# Reshaping a minibinder at a histidine-bearing sheet

A histidine stands on a strand of our target, its ring able both to hydrogen-bond and to pack against nonpolar side chains. The target is a carboxypeptidase regulatory-like domain-containing protein from Blastopirellula, and its partner is a 92-residue minibinder. Every structure here, and every verdict that binding rises, falls or holds, comes from computation rather than measurement.

Target sequence: MLLCAAVIVGLGAGCAGRNSNYPELAEVTGAVTVNGKPVENVSIMFDPESGGHASHGLTDAAGKFRLKYTGSTHGAELGPHKVTFIYGDADGPADVLPRKYADQTSSMNAEVTQEGPNEFTFDLKGK

Starting binder: LKIKEFVELFKLKKEDGKKKYKGPVEVTIEDDDNPNNYVPVQMDFIYDPKTDEYTLTKLIILPGKGKDLIKYVKENKKEITEEVIKLLKKLQ

Predicted structure:
Amino acid sequence: MLLCAAVIVGLGAGCAGRNSNYPELAEVTGAVTVNGKPVENVSIMFDPESGGHASHGLTDAAGKFRLKYTGSTHGAELGPHKVTFIYGDADGPADVLPRKYADQTSSMNAEVTQEGPNEFTFDLKGK
Amino acid sequence: LKIKEFVELFKLKKEDGKKKYKGPVEVTIEDDDNPNNYVPVQMDFIYDPKTDEYTLTKLIILPGKGKDLIKYVKENKKEITEEVIKLLKKLQ
Repeated sequence: MLLCAAVIVGLGAGCAGRNSNYPELAEVTGAVTVNGKPVENVSIMFDPESGGHASHGLTDAAGKFRLKYTGSTHGAELGPHKVTFIYGDADGPADVLPRKYADQTSSMNAEVTQEGPNEFTFDLKGK
Repeated sequence: LKIKEFVELFKLKKEDGKKKYKGPVEVTIEDDDNPNNYVPVQMDFIYDPKTDEYTLTKLIILPGKGKDLIKYVKENKKEITEEVIKLLKKLQ
């Protein structure tokens, strides 16, 4: 199967949160730990319960993340979100996340507000 | 299935003082018939200008709304990598 791509970059560049056609966004940051230990390469999705566009992040070596909305635009839509996790490294070790969270069957909740701060810490317990 | 979004192409960092790229390239793989069925991926490459070759060093699957596309990415990693390399060379 040939993958054909048309990459549309920079519509509303530098103006995503202030563009006339985008929803209002707020910055979201946080950390992920597994049984109290920070974990790199955990992929996080904030899926708005309103049905809007999800935002996603990836933890760094310190277990910290910052959400992206689309392209180079950071943030998430306002309101309640369903938060799910996967271990994102396709070639990484198995069993990095507790089984409860590894297949996105368990979720957590987060409320993104305009006023902030939108800093969230998620501790994924078990194995 | 198509690559529909190709962002952060040019935020690559040099790592050893040569023209080698290692940095995140983010692409979104979407179902042609259902744009709500998507999965973003982040890919790191090293580029060797002497051979004009890109080598994939890391592929990170980001969560999207297409759980079945996660399996597709893992099973078709080689083909997806080749298509992304074609895009990178086109944009050099």

That histidine, His56, initially meets binder Glu26, Pro40 and Leu62. The binder's fourth strand makes backbone hydrogen bonds to target Ser43, Gly88 and Ala90. Mutations always belong to the binder, and each variant is compared with the baseline, the best design so far.

## Glu5→Met/Ile61→Phe

Problem: First-strand Glu5 has no steady contact. Fourth-strand Ile61 packs against target Ile86 and hydrogen-bonds to Ser43 and Gly88. Label this variant a predicted gain, loss or neutral for binding.

Solution: Neutral, so the baseline stays. No reliable pose emerges to show how the ring fits.

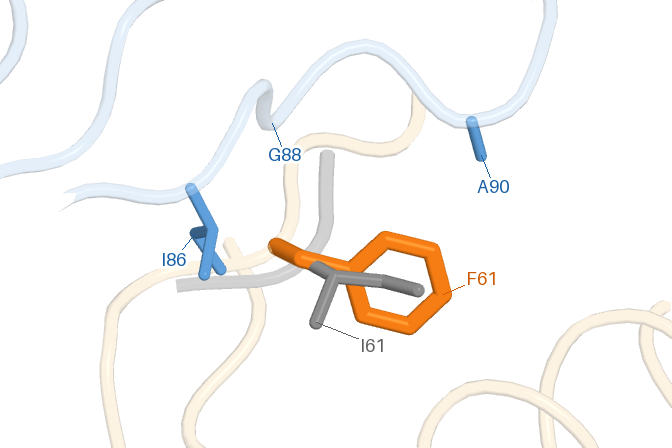
Ile61→Phe near target Ile86, Gly88 and Ala90, with the old side chain gray, the new orange and target residues blue. Dashes in these pictures mark polar contacts in a single prediction; the description keeps to bonds found in a majority of the models.

## Glu5→Thr/Phe6→Met/Tyr38→Trp

Problem: Glu5 lacks a steady partner, neighbouring Phe6 rests on target Val7, and third-strand Tyr38 grazes target Ala54. Could you say whether this variant is predicted to attach better?

Solution: No, about as before, and the baseline stays. None of the new residues holds a contact. In the shifted pose, binder Lys58 hydrogen-bonds to target Asn41, perhaps offsetting the lost packing.

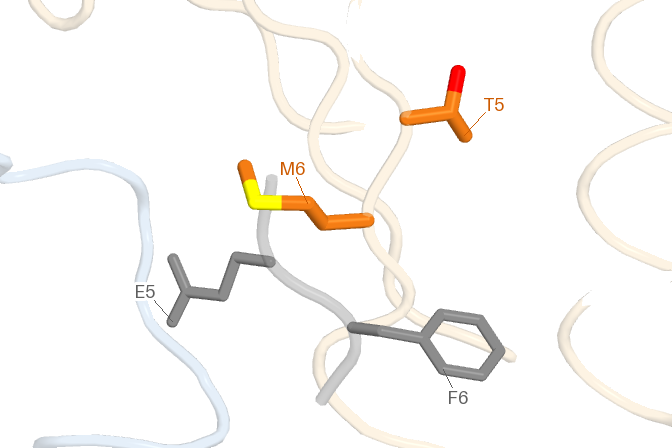
Phe6→Met and Glu5→Thr, with the old binder laid onto the new pose.

## Glu8→Leu

Problem: First-strand Glu8 forms a salt bridge with target Lys68. Tell me what leucine does to predicted affinity.

Solution: It leaves it about unchanged and is not kept. The pose is uncertain, but leucine cannot form a salt bridge, so this one may be dispensable.

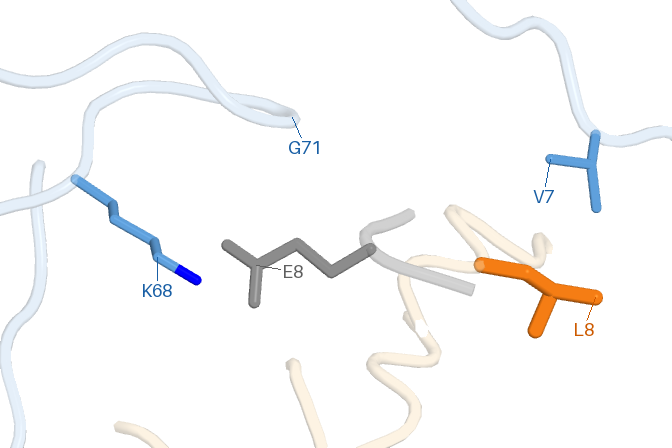
Glu8→Leu laid onto the earlier pose, near target Val7, Lys68 and Gly71.

## Phe6→Leu

Problem: Phe6 lies against target Val7. Is the leucine variant a weaker or stronger predicted partner?

Solution: Stronger, it appears, and it becomes the baseline. Leu6 has no steady contact, but the pose shifts and binder Ile61 reaches target Ala90. The smaller side chain may help indirectly, by letting the binder settle differently.

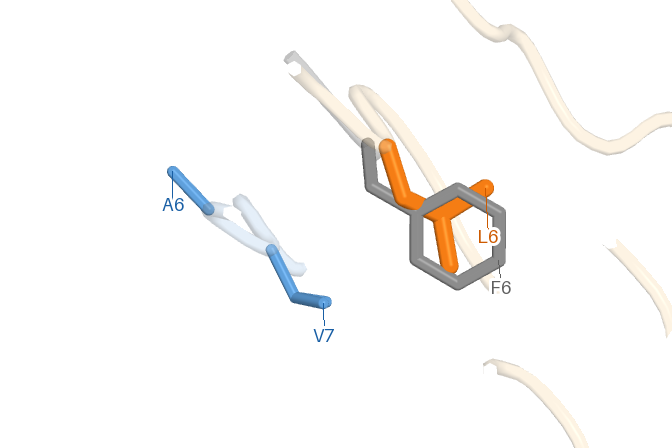
Phe6→Leu near target Ala6 and Val7, with the old binder laid onto the new pose.

## Ile60→Thr/Pro63→Ala

Problem: On the fourth strand, Ile60 touches target Asn41, Leu58, Gly88 and Asp89, while Pro63 touches target Ser43, Ile44, Met45 and His56. Would we expect this variant to bind better or worse than the baseline?

Solution: Better, and both mutations carry forward. Thr60 keeps target Leu58 and Gly88; Ala63 keeps Met45 and His56. As the pose moves, binder Ile61 trades packing on target Ala90 for Gly88, and contacts with target Asp103 and Gln104 lapse. Threonine suits strands, and replacing proline frees the backbone, so either mutation might improve the strand's fit.

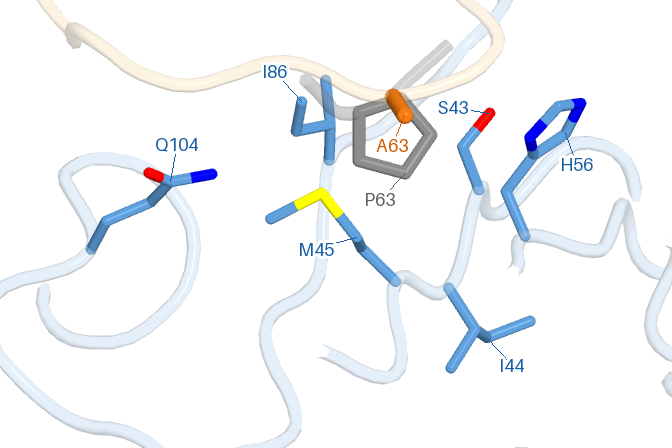
Pro63→Ala near target Ser43, Ile44, Met45 and His56.

## Ala63→Asn/Gly64→Thr/Lys74→Trp

Problem: Ala63 sits against target Met45 and His56. Gly64 brushes target Met45, Ile86 and Gln104, and helical Lys74 grazes target Tyr87. Is predicted complex formation favoured or disfavoured?

Solution: Strongly disfavoured, and the baseline stays. No dependable pose emerges. All three residues grow, so crowding is plausible, but none can be singled out.

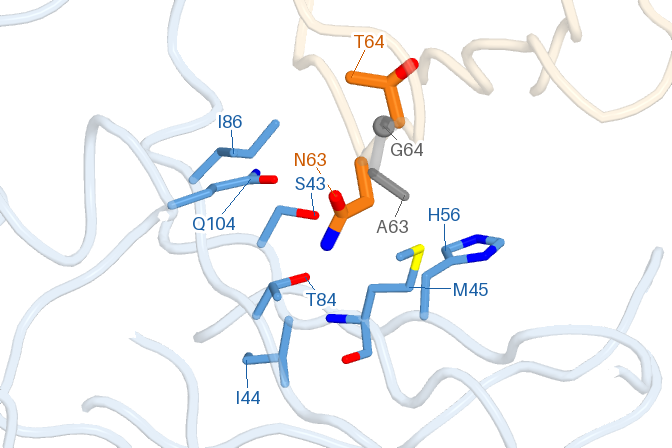
Ala63→Asn and Gly64→Thr near target Met45, His56, Ile86 and Gln104.

## Glu26→Asp

Problem: Second-strand Glu26 now only skims target Lys68. Label its shortening a predicted gain, loss or neutral.

Solution: Neutral, so glutamate stays. Asp26 has no steady partner, and binder Thr60 slips off target Gly88. The glutamate probably contributes little in this baseline.

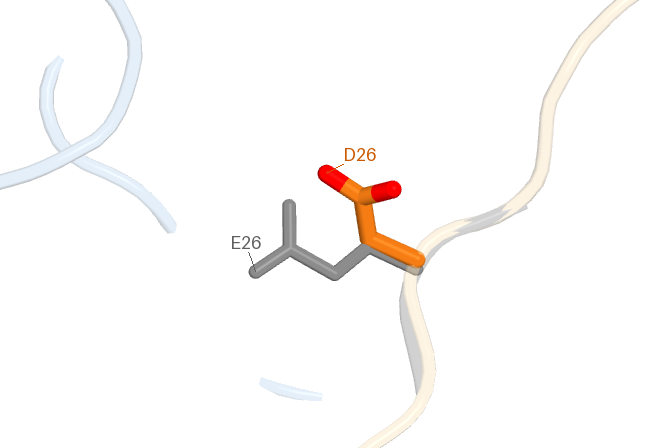
Glu26→Asp, with the old binder laid onto the new pose.

## Leu1→Met/Lys13→Glu/Pro24→Glu

Problem: Terminal Leu1, first-strand Lys13 and second-strand Pro24 all lack steady target contacts. Could you say whether this variant attaches better in the prediction?

Solution: Yes, it attaches better, and all three mutations join the baseline. The pose shifts, yet none of the new residues engages the target. The contacts do not explain this gain.

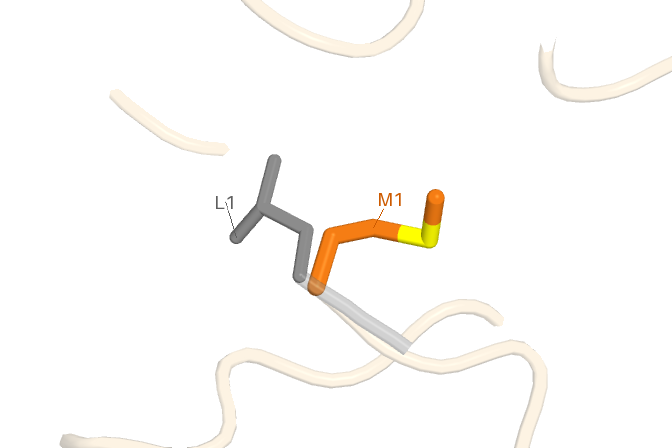
Leu1→Met, with no target residue close enough to draw.

## Ile70→Tyr

Problem: Ile70, on the binder's helix, leans against target Ile86. Tell me what tyrosine does to computed affinity.

Solution: It lowers it, so isoleucine stays. Tyr70 keeps target Ile86 and adds packing and a hydrogen bond with Gln104. However, the bond to target Ser43 passes from binder Ile61 to Ala63, which leaves target His56. The bulky ring may gain its contacts at the expense of the strand's placement.

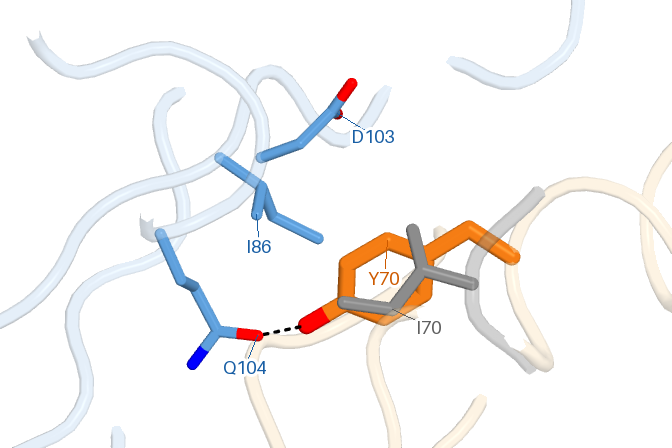
Ile70→Tyr near target Ile86, Asp103 and Gln104.

## Ile61→Leu/Ile70→Ala

Problem: Both isoleucines touch target Ile86, and Ile61 also hydrogen-bonds to target Ser43 and Gly88. Is this variant a weaker or stronger modelled partner?

Solution: Weaker, it appears, and neither mutation is kept. Leu61 holds target Gly88 and reaches Ala90, but its Ser43 bond passes to binder Ala63, which leaves target His56. Ala70 has no steady contact. Uncovering nonpolar Ile86 probably costs more than new contacts with target Asn41 and Asp103 repay.

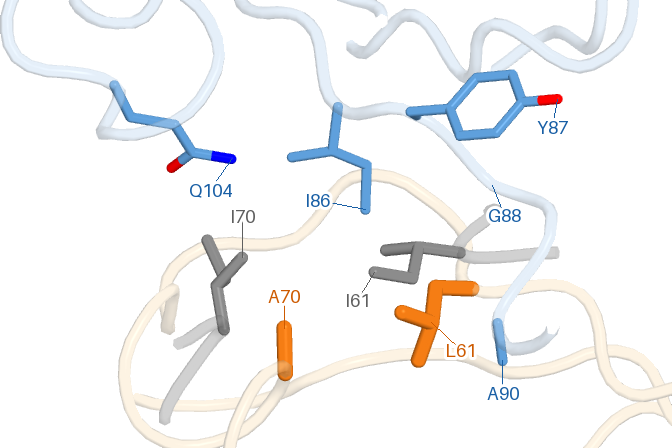
Ile61→Leu and Ile70→Ala near target Ile86, Gly88 and Ala90.

## Pro40→Val/Leu59→Phe

Problem: Third-strand Pro40 now has no steady contact. Fourth-strand Leu59 packs against target Ala90 and pairs with its backbone. Would we expect better or worse binding than the baseline?

Solution: Better, and both mutations carry forward. Phe59 preserves both interactions, while Val40 has no steady partner. Binder Leu62, Gly64 and Lys67 gain contacts with target His56, Gln104 and Asp103, respectively. Valine may regularize its strand, or the aromatic ring may reseat the binder; this variant cannot separate the two.

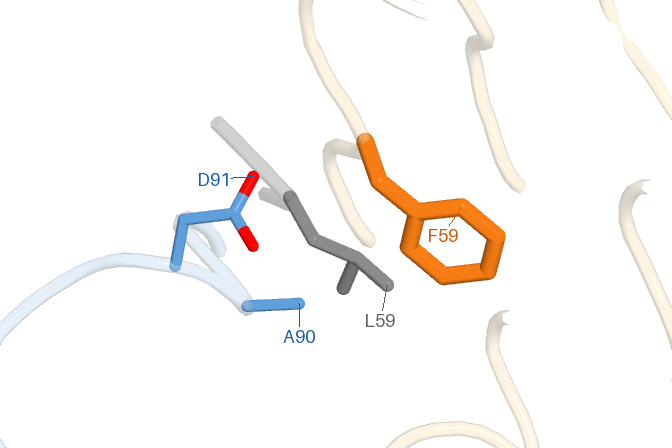
Leu59→Phe near target Ala90 and Asp91.

## Leu6→Ile/Ala63→Pro

Problem: Leu6 lightly brushes target Val7, Ile8 and Val9, while Ala63 rests on target Met45 and His56. Do these mutations favour or disfavour the predicted complex?

Solution: They strongly disfavour it, and the baseline stays. Ile6 grazes target Gly10 through Gly12. Pro63 touches target Ser43, Ile44, Met45, His56, Ile86 and Gln104, and its backbone hydrogen-bonds to His56, but binder Lys65 loses its packing on Met45. Despite those contacts, proline's rigid backbone may suit this strand poorly, though Ile6 could share the blame.

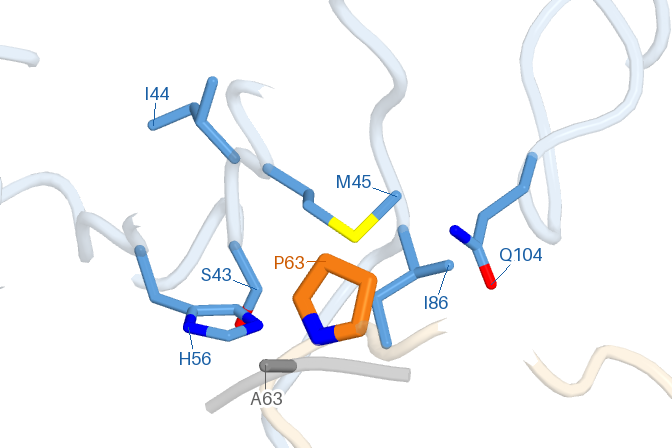
Ala63→Pro near target Ser43, Met45, His56 and Ile86.

## Phe10→Val

Problem: First-strand Phe10 has no lasting target contact. Label the valine variant a predicted gain, loss or neutral.

Solution: Neutral, and it is not kept. Val10 has no steady partner either, which probably explains the indifference.

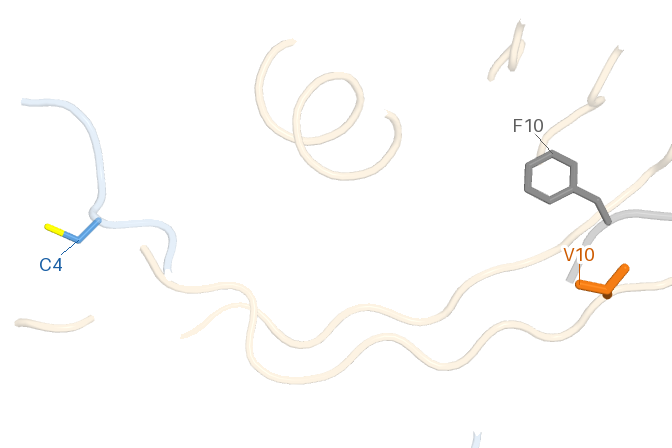
Phe10→Val near target Cys4.

## Lys65→Leu/Ile70→Asn

Problem: Fourth-strand Lys65 lies along target Met45 and forms a salt bridge with Asp47; Ile70 covers target Ile86. Could you say whether this variant is predicted to attach better?

Solution: No, it attaches less well, and the baseline stays. Leu65 only skims the lysine's partners, and Asn70 grazes target Ile86 and Gln104. Packing on target Gly88 passes from binder Thr60 to Ile61. Losing the charge pair, the nonpolar cover or both could explain the decline.

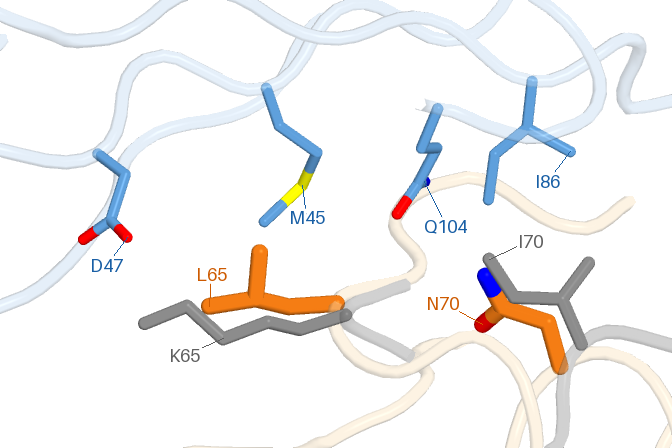
Lys65→Leu and Ile70→Asn near target Met45, Asp47, Ile86 and Gln104.

## Leu9→Arg

Problem: First-strand Leu9 holds no steady contact. Tell me what arginine does to predicted affinity.

Solution: It leaves it about unchanged, so leucine stays. The pose shifts, but Arg9 merely brushes target Leu3, apparently finding no partner for its charge.

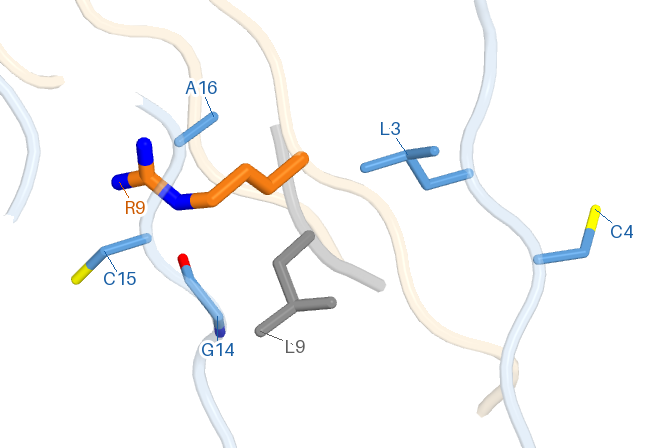
Leu9→Arg near target Leu3, Cys4 and Cys15.

## Glu5→Met/Val7→Leu/Gly64→His

Problem: Binder Glu5 and Val7 graze target Leu11 and Ile8, respectively, and the Gly64 backbone hydrogen-bonds to target Gln104. Is this variant a weaker or stronger predicted partner?

Solution: Weaker, it appears, and it is set aside. Met5 packs against target Ala5 and pairs with the Ala6 backbone, while Leu7 meets target Val7. His64 gives up the Gln104 bond and settles on target Ile86, which binder Ile70 leaves. Histidine may displace a more useful contact, although its effect is not isolated.

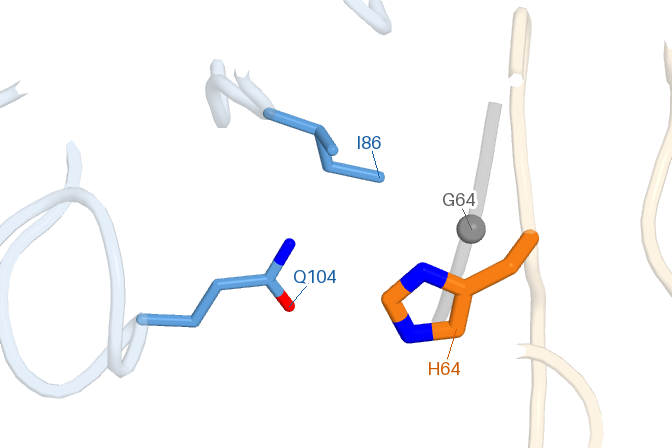
Gly64→His near target Ile86 and Gln104.

## Gly64→Asn

Problem: Gly64, with its backbone bond to target Gln104, now changes alone. Would we expect the asparagine variant to bind better or worse than the baseline?

Solution: Better, and it becomes the baseline. Asn64 loses that bond and only brushes target Met45, Ile86 and Gln104. In the shifted pose, binder Glu26 hydrogen-bonds to target His56, binder Lys58 bonds to target Asn41, and binder Leu62 reaches target Leu58, while binder Lys67 leaves target Asp103. Asparagine probably helps indirectly, reseating the binder without dislodging its Ile70.

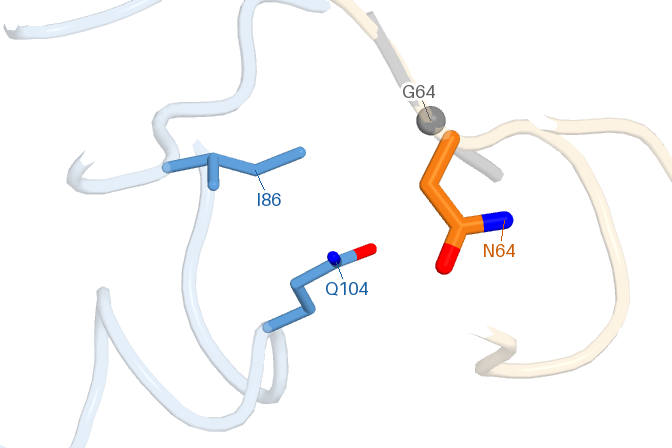
Gly64→Asn near target Ile86 and Gln104.

## What this target wants

The best design carries Leu1→Met/Phe6→Leu/Lys13→Glu/Pro24→Glu/Pro40→Val/Leu59→Phe/Ile60→Thr/Pro63→Ala/Gly64→Asn. It is predicted to bind far better than the start, with a confidently modelled interface.

Final binder: MKIKELVELFKLEKEDGKKKYKGEVEVTIEDDDNPNNYVVVQMDFIYDPKTDEYTLTKFTILANKGKDLIKYVKENKKEITEEVIKLLKKLQ

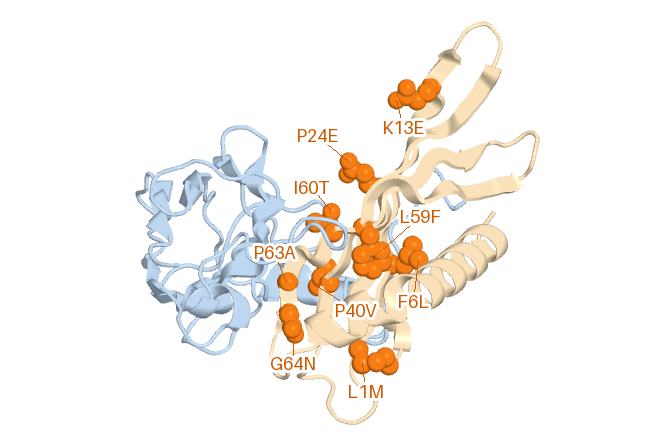
The final complex, with the target pale blue, the binder pale orange and side chains that differ from the start as orange spheres.

The predictions favour an interface built on the binder's fourth strand, with the Phe59 backbone bonded to target Ala90 and the Ile61 backbone to target Ser43 and Gly88. Nonpolar packing surrounds those bonds: binder Ile61 and Ile70 cover target Ile86, and binder Leu62 covers target His56 and Leu58. Modest side chains suit the positions nearby, with threonine at 60, alanine at 63 and asparagine at 64. Away from this core, leucine is preferred to phenylalanine at binder position 6.

Polar contacts complete the modelled site. Binder Lys65 and Lys77 pair with target Asp47 and Asp91, binder Lys58 bonds to target Asn41, and binder Glu26 meets target His56 and Lys68.

The predictions argue against tyrosine at binder position 70. Less certainly, because these mutations come in combinations, they discourage alanine or asparagine at 70, leucine at 61 or 65, proline or asparagine at 63, and threonine or histidine at 64. Above all, they favour keeping the strand seated and target Ile86 covered by isoleucines over simply adding contacts.